A tryptophan on a β-strand sits at the centre of this site on the molybdopterin synthase catalytic subunit from Verrucomicrobiota, and the binder is a nanobody that wraps around it. All structures and binding effects here are computed; none has been measured.

Target sequence: MPDFLLSTDPIPVAETPPFAPGEGAEVRFLGTVRGIEDGRPISGIDYSAYAPMAEKMLASLVEQGRREHGPHEVFIQHRLGFVAAEQPSIIIRVRTRHSAEAFELCRWYLKEVKTRVPVWKRPVFMEAHGLT

Starting nanobody: QVQLVESGGGLVQAGGSLRLSCAASGRTLSIFMAGWFRQAPGKERDIVAAINFLDGKKYYADSVKGRFTISRDNAKNTVYLQMNSLKPEDTAVYYCNAKFEYEGSSPIHNSWGQGTQVTVSS

Co-folded model of the target and the binder:
């Protein structure tokens, strides 16, 4: 299936595609929206992107990951639009032959997505009146 | 905590120019990506331009291509938006956004400035 997806669709956290014969490890990272930003409650985060640039960068990252770390399966989905607090906004799923590579690649992909892929977030702050 | 501060907004006649600046305050940090966004009254906040600090690639919304230029000064941790041939339709609050990390820190931060008003009179 695709290596990456930018979509308003929910993250498919329950799905587990069949493993290929040579795959011996899977690492998943799920990034969730915290209900607090800068010490203030938020209802969620609004994510935006310029999709053509973001998709080019994601494709480039997967190519680099395979070039530098050898063959592996990866799926990266980042949500666009409003994502409510406590909901996942990103999945990075990596499958490799051995476990050490899966952890290393998943961590590397997360850093690279956060630093190089043009997806921006805008927290949606809640009013503090609920305490009264 | 870093604050992004926009400046350079104001009132200008159609056809005029403005240069917006977005400065990150005081602390040692590395910017990976920055962008300018705008929001007119009653409208959503839309991307205007973005720059990737790692490879220098730039993006512009179609409505501003050829008129606006995004640039950076890494030594000052500052991102600029040069706006030429301004139109009344460019009237909005302009916000900057940056993705960055503090020196020696693992968390990647994503911050917005407070915004600067740009008003283009006909």
């Amino acid at each position: 299936m695709p290596d990456f997806l930018l979509s308003t669709d929910p993250i498919p956290v329950a799905e587990t595609p069949p493993f290929a014969p040579g795959e011996g490890a899977e690492v998943r990272f799920l990034g969730t929206v915290r209900g607090i930003e800068d010490g203030r409650p938020i209802s969620g985060i609004d994510y935006s992107a310029y999709a053509p640039m973001a998709e080019k960068m994601l494709a480039s990252l997967v190519e680099q990951g395979r070039r530098e770390h050898g063959p592996h399966e990866v799926f990266i989905q980042h949500r666009l639009g409003f994502v409510a607090a406590e909901q996942p906004s990103i999945i990075i799923r990596v499958r490799t032959r051995h476990s050490a590579e899966a952890f290393e690649l998943c961590r590397w992909y997360l850093k690279e997505v956060k630093t190089r892929v043009p997806v921006w977030k805008r927290p949606v702050f809640m009013e503090a009146h609920g305490l009264t | 905590q870093v604050q992004l501060v926009e400046s350079g907004g104001g009132l200008v006649q159609a056809g005029g120019s403005l240069r917006l600046s977005c400065a990150a305050s005081g602390r040692t940090l590395s910017i990976f990506m920055a962008g300018w966004f705008r929001q007119a009254p009653g409208k959503e906040r839309d991307i205007v331009a973005a720059i990737n600090f790692l490879d220098g690639k730039k993006y512009y919304a179609d409505s501003v291509k050829g008129r606006f230029t995004i640039s950076r000064d890494n030594a000052k941790n500052t991102v600029y938006l040069q706006m030429n041939s301004l139109k009344p339709e460019d009237t909005a609050v302009y916000y900057c956004n940056a993705k960055f990390e503090y020196e020696g820190s693992s968390p990647i931060h994503n911050s917005w400035g407070q915004g600067t008003q740009v008003t283009v009179s006909s």

Numbering is sequential along each chain, with no antibody scheme. The tryptophan, W120, lies against the binder's M33, F37, I47, A50 and N97. Just before it in the target comes a helix ending in K114, T115 and R116, then a short loop through P118, while the target's Y50 and M53 lie toward CDR2.

## Variant 1: F32Y

Against the starting design, F32Y roughly ties on predicted affinity. Either ring at this CDR1 position rests on the target's T115, and the added hydroxyl finds no new partner. F32 stays.

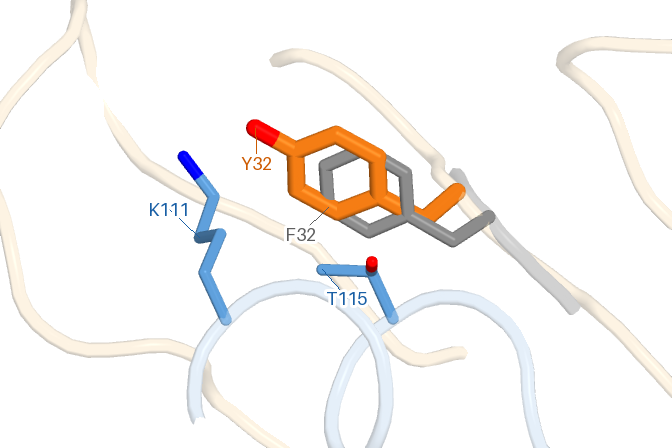
F32Y beside target K111 and T115, with the old side chain gray, the new one orange and the target's residues blue. The close-ups each come from a single predicted structure, whose polar contacts are dashed; the discussion ignores those that don't recur across predictions.

## Variant 2: M33D and Y59F

With M33D and Y59F, the nanobody is predicted to be a looser partner, and both are dropped. Beforehand, M33 in CDR1 touches the target's R116, P118 and W120, and Y59 in CDR2 touches its M53. The variant cannot be placed reliably. Burying a carboxylate may be costly, but this pair does not separate the two effects.

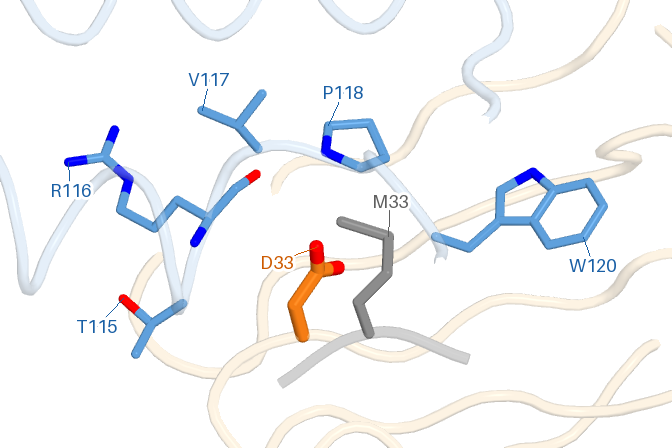
M33D among target R116, P118 and W120.

## Variant 3: L54D and N110Q

L54D with N110Q appears beneficial to modelled binding. In CDR2, a leucine that leaned on the target's R116 becomes an aspartate that forms a salt bridge with it, although the binder's M33 loses touch with that arginine. In CDR3, N110 only rested on the target's K121. Glutamine, one methylene longer, also reaches W120 and hydrogen bonds to the backbone of V119 and K121. Either change could explain the gain, and both carry forward.

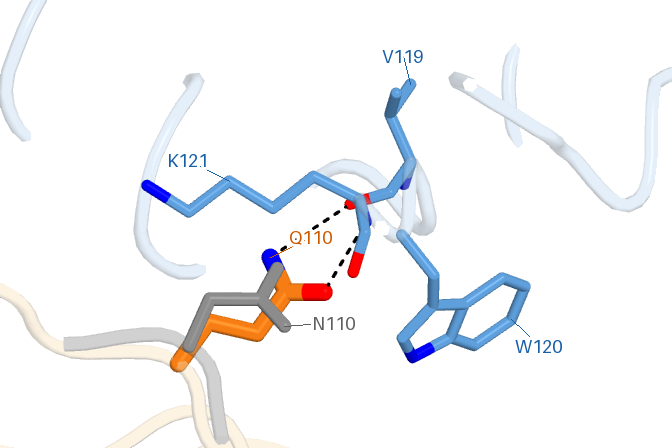
N110Q alongside target V119, W120 and K121.

## Variant 4: F32Q and Y59G

With F32Q and Y59G, predicted affinity sinks below that of the best design so far. Q32 still meets the target's T115, but glycine all but abandons the target's Y50 and M53, which Y59 had been covering. The binder's Y60 gains a backbone hydrogen bond to Y50, while Q110 loses part of its hold on the strand. The missing ring at 59 is a plausible cause, and neither change stays.

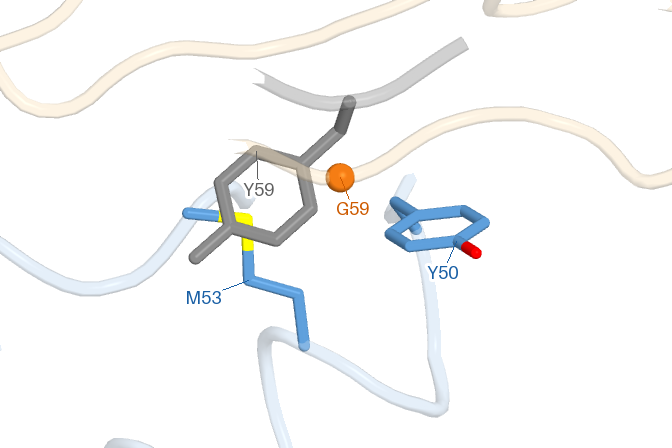
Y59G opposite target Y50 and M53.

## Variant 5: N52Y and K57I

Introducing N52Y and K57I into CDR2 is expected to improve binding. N52 had no lasting contact, whereas tyrosine reaches the target's M57 and R116 and hydrogen bonds to the arginine's backbone. The binder's D55 also gains a salt bridge to R116. Position 57 of the binder makes no stable contact before or after, so I suspect the tyrosine, though it is not tested alone. Both are kept.

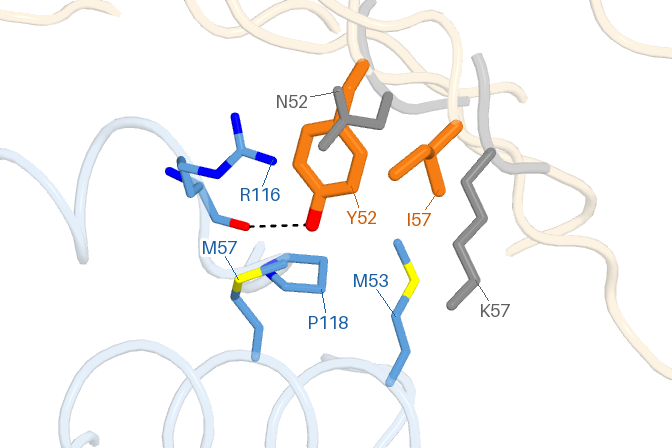
N52Y and K57I with target M53, M57, R116 and P118.

## Variant 6: Y59F

Against the best design so far, Y59F wins on predicted affinity and is kept. The ring retains the target's Y50 and M53 and adds P118 and W120, although the binder's W112 slips off the target's R122. Losing the hydroxyl probably lets the ring settle further into this nonpolar patch. In hindsight, that points to M33D as the trouble in variant 2.

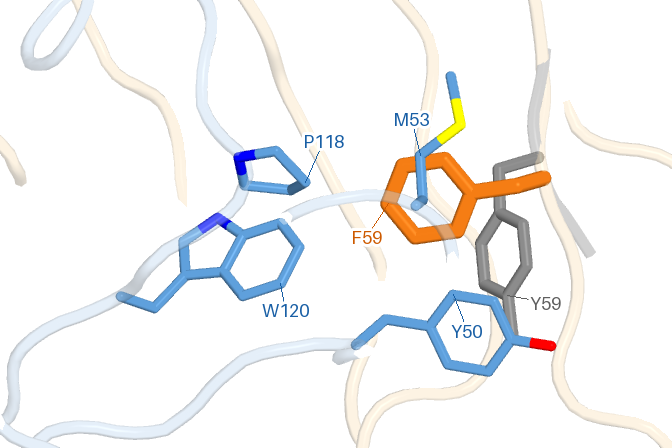
Y59F among target Y50, M53, P118 and W120.

## Variant 7: Y52N and D54E

Y52N and D54E make the nanobody a looser partner in the prediction, and are discarded. Asparagine only grazes the target's R116, and glutamate loses the salt bridge despite having the same charge as aspartate. The geometry around this arginine seems to matter as well as the charge.

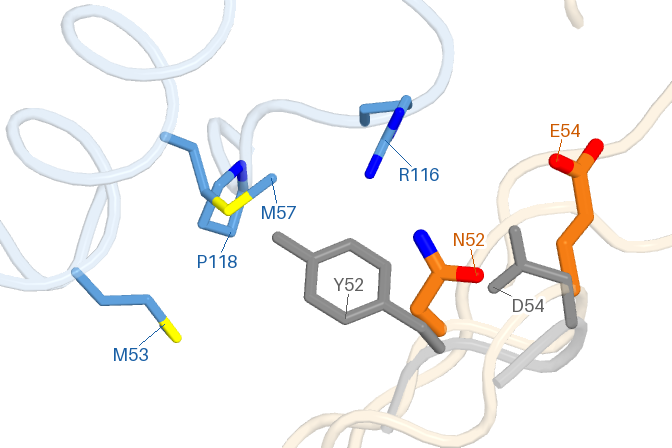
Y52N and D54E near target M57, R116 and P118.

## Variant 8: Y52R

Y52R appears detrimental to computed binding, so the tyrosine stays. Arginine still lies against the target's R116, but the backbone hydrogen bond is gone and two positive charges now sit together. Both effects probably contribute.

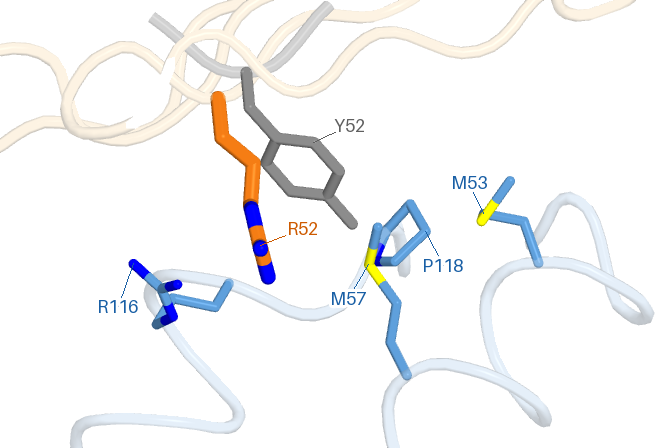
Y52R near target M57, R116 and P118.

## Variant 9: F59Y and Q110G

With F59Y and Q110G, predicted affinity falls far below that of the best design so far, and neither is kept. There is no trustworthy structure to inspect. The hydroxyl reverses an earlier gain, and glycine removes the side chain that lay along the target's W120 and K121, so the costs may add up.

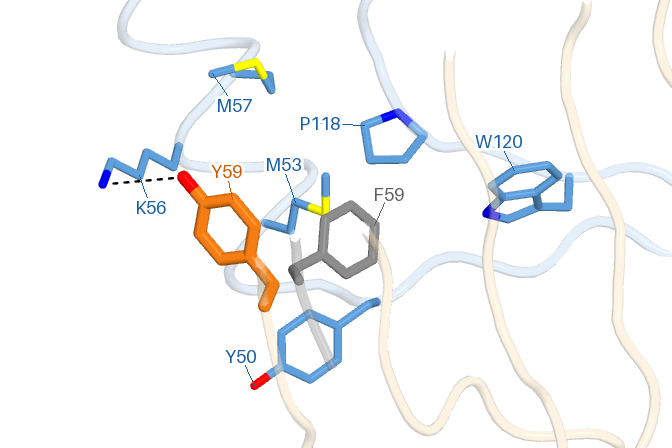
F59Y with target Y50, M53, P118 and W120.

## Variant 10: M33Y

Introducing M33Y is expected to weaken binding. Tyrosine keeps the target's P118 and W120, trades R116 for T115, and hydrogen bonds to the backbone of V117. Meanwhile the binder's K99 loses its bonds to the backbone of V117 and V119. The bulky ring apparently gains its bond at a neighbour's expense, and methionine stays.

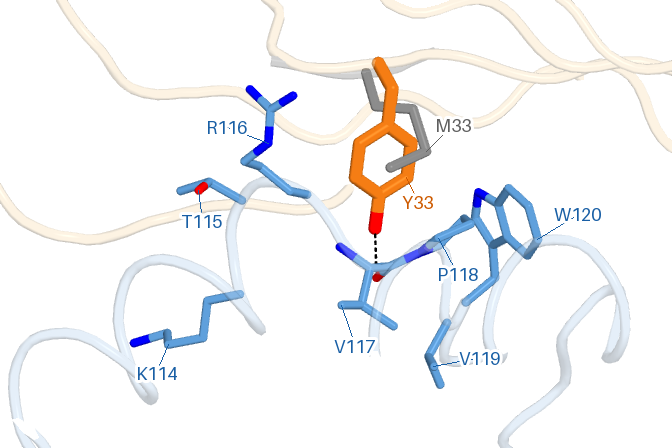
M33Y along the target stretch from K114 to W120.

## Variant 11: Y52T and Q110A

The Y52T and Q110A variant loses heavily on predicted affinity and is set aside. Threonine no longer holds the target's R116. Alanine still touches the target's K121, but gives up the backbone hydrogen bond and the contact with W120. Both side chains look too short for the job.

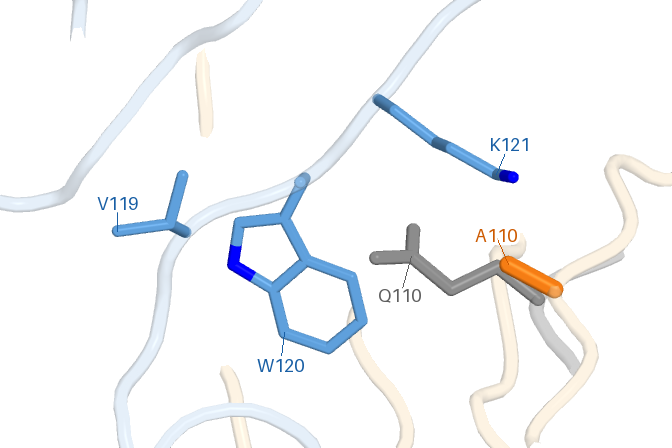
Q110A beside target V119, W120 and K121.

## Variant 12: D55Y and E101K

With D55Y and E101K, the target is predicted to find a far looser partner, so both acids stay. D55 in CDR2 had paired with the target's R116, and E101 in CDR3 with its K111. Both salt bridges vanish, as does the one from the binder's D54 to R116, and the binder's I108 leaves K111. This basic helix seems to need acidic partners.

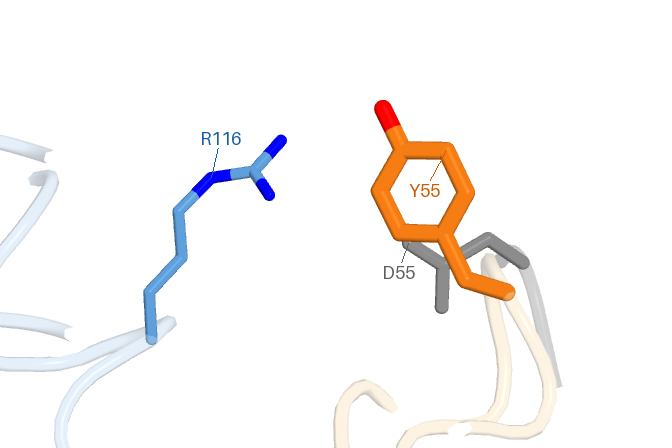
D55Y next to target R116.

## Variant 13: K99Y

K99Y appears severely detrimental to modelled binding and is rejected. This CDR3 lysine hydrogen bonds to the target's backbone at K114, V117 and V119. The variant's placement is uncertain, but an ammonium group can donate to several carbonyls at once, which a tyrosine hydroxyl is unlikely to reproduce.

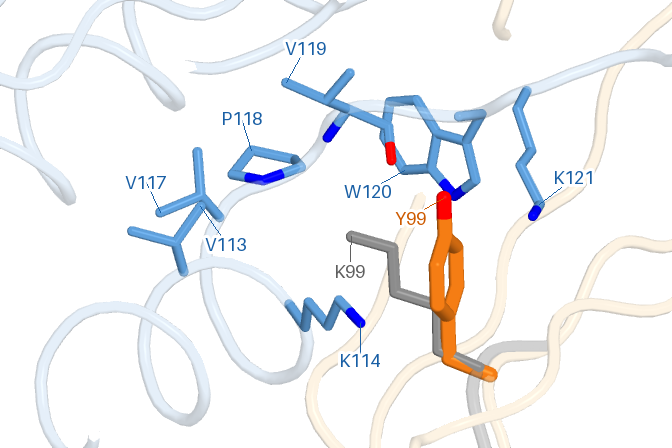
K99Y laid onto the earlier design's pose, with target K114, V117 and V119.

## Variant 14: M33A and N97Y

With M33A and N97Y, computed affinity drops far below that of the best design so far, and neither carries forward. Alanine gives up the target's R116, P118 and W120 and merely brushes T115. Tyrosine at 97 in CDR3 touches W120 as asparagine did, but the binder's Q110 loses that ring. A cavity at one position and crowding at the other could both contribute.

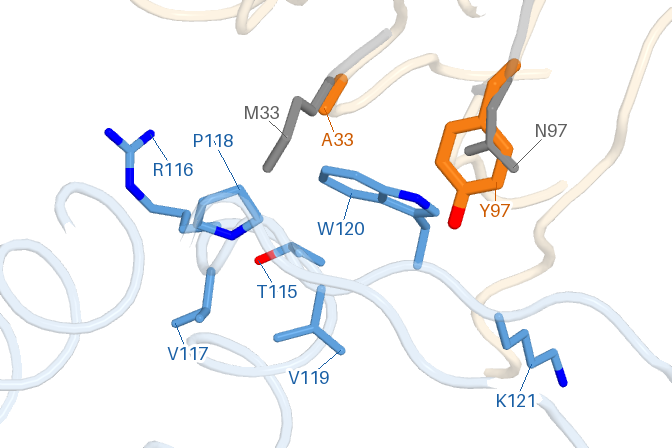
M33A and N97Y along the target stretch from T115 to K121.

## Variant 15: D54S and N97G

Introducing D54S and N97G is expected to weaken binding, and both are dropped. Serine forfeits the salt bridge to the target's R116, and glycine scarcely reaches its W120. The binder's K99 now touches that tryptophan, but I47 loses it, and I108 and Q110 also shed contacts, suggesting a wider loosening.

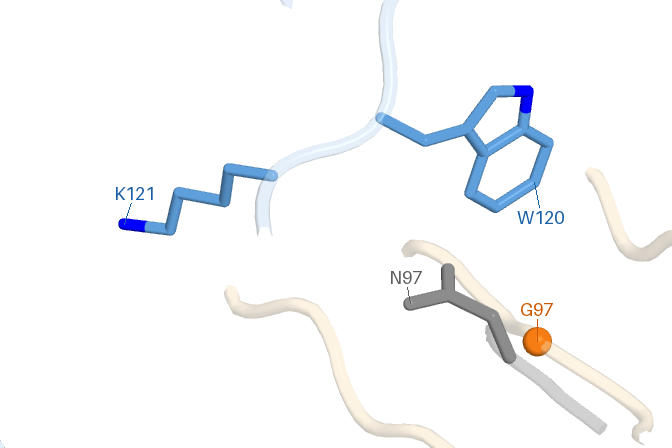
N97G beside target W120 and K121.

## Variant 16: E103P

Against the best design so far, E103P about ties on predicted affinity. Neither residue at this CDR3 position engages the target steadily, and the loop seems to tolerate proline's restricted backbone. E103 stays.

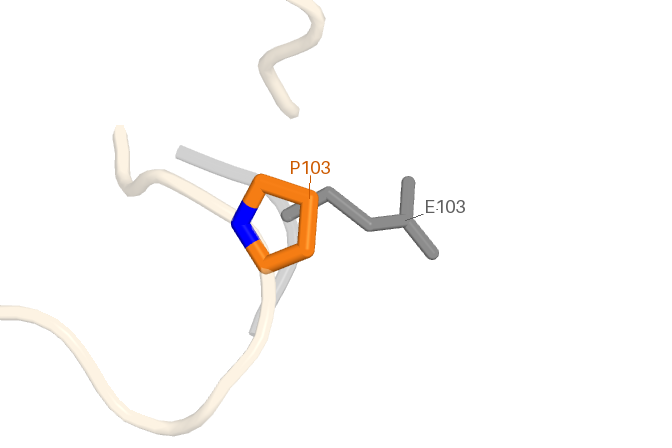
E103P, with no target residue close enough to draw.

## Variant 17: Y52L and F59Y

Y52L and F59Y give a looser partner in the model and are not kept. Leucine still rests on the target's R116 but has no hydroxyl to bond with its backbone. Tyrosine at 59 retains only the target's M53, losing Y50, P118 and W120. A hydroxyl thus seems useful at 52 and unwelcome at 59.

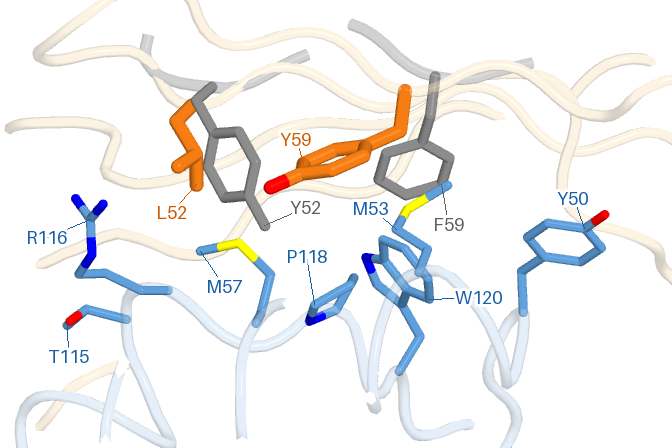
Y52L and F59Y with target Y50, M53, R116, P118 and W120.

## Variant 18: N97M and I108Q

N97M with I108Q appears strongly detrimental to predicted binding, and both are discarded. Beforehand, N97 sits on the target's W120, and I108 in CDR3 lies across its K111, K114 and T115. A polar amide may suit those lysines' hydrocarbon stems poorly, but without a dependable structure the contacts cannot explain the loss.

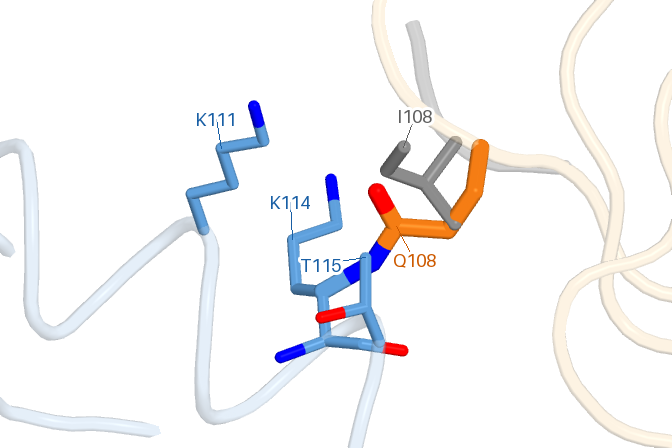
I108Q beside target K111, K114 and T115.

## What this target wants

The best design overall is variant 6, carrying N52Y, L54D, K57I, Y59F and N110Q. It is predicted to bind far better than the start, with a confidently modelled interface.

Final nanobody: QVQLVESGGGLVQAGGSLRLSCAASGRTLSIFMAGWFRQAPGKERDIVAAIYFDDGIKFYADSVKGRFTISRDNAKNTVYLQMNSLKPEDTAVYYCNAKFEYEGSSPIHQSWGQGTQVTVSS

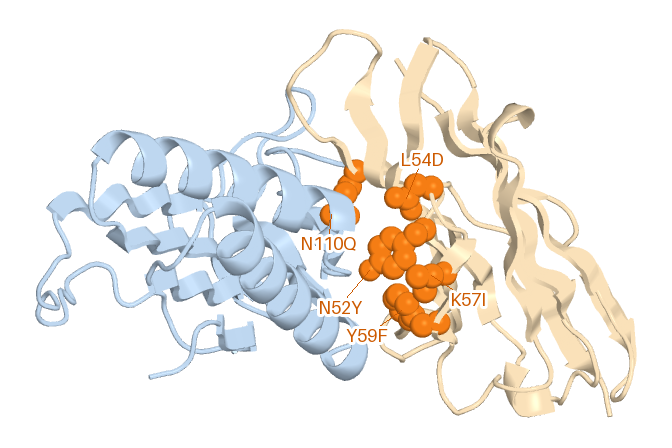
The whole final complex, with the target pale blue, the binder pale orange and the side chains that differ from the start as orange spheres.

The predictions favor a snug, largely nonpolar cradle for the target's P118 and W120, built from a flexible M33, a hydroxyl-free F59, and F37, I47, A50 and the compact N97. They favor hydrogen bonds to the target's exposed backbone from the binder's Y52, K99, Q110 and W112. Along the basic helix, they favor aspartates at binder positions 54 and 55 for R116 and a glutamate at 101 for K111, with the binder's hydrophobic I108 alongside. Several of these preferences rest only on paired changes.

Binder positions 32 and 103 tolerate tyrosine and proline respectively. The predictions argue against putting positive charge opposite the helix, shortening the side chains around the target's R116 and W120, and adding bulk that pulls the binder's K99 from its backbone partners.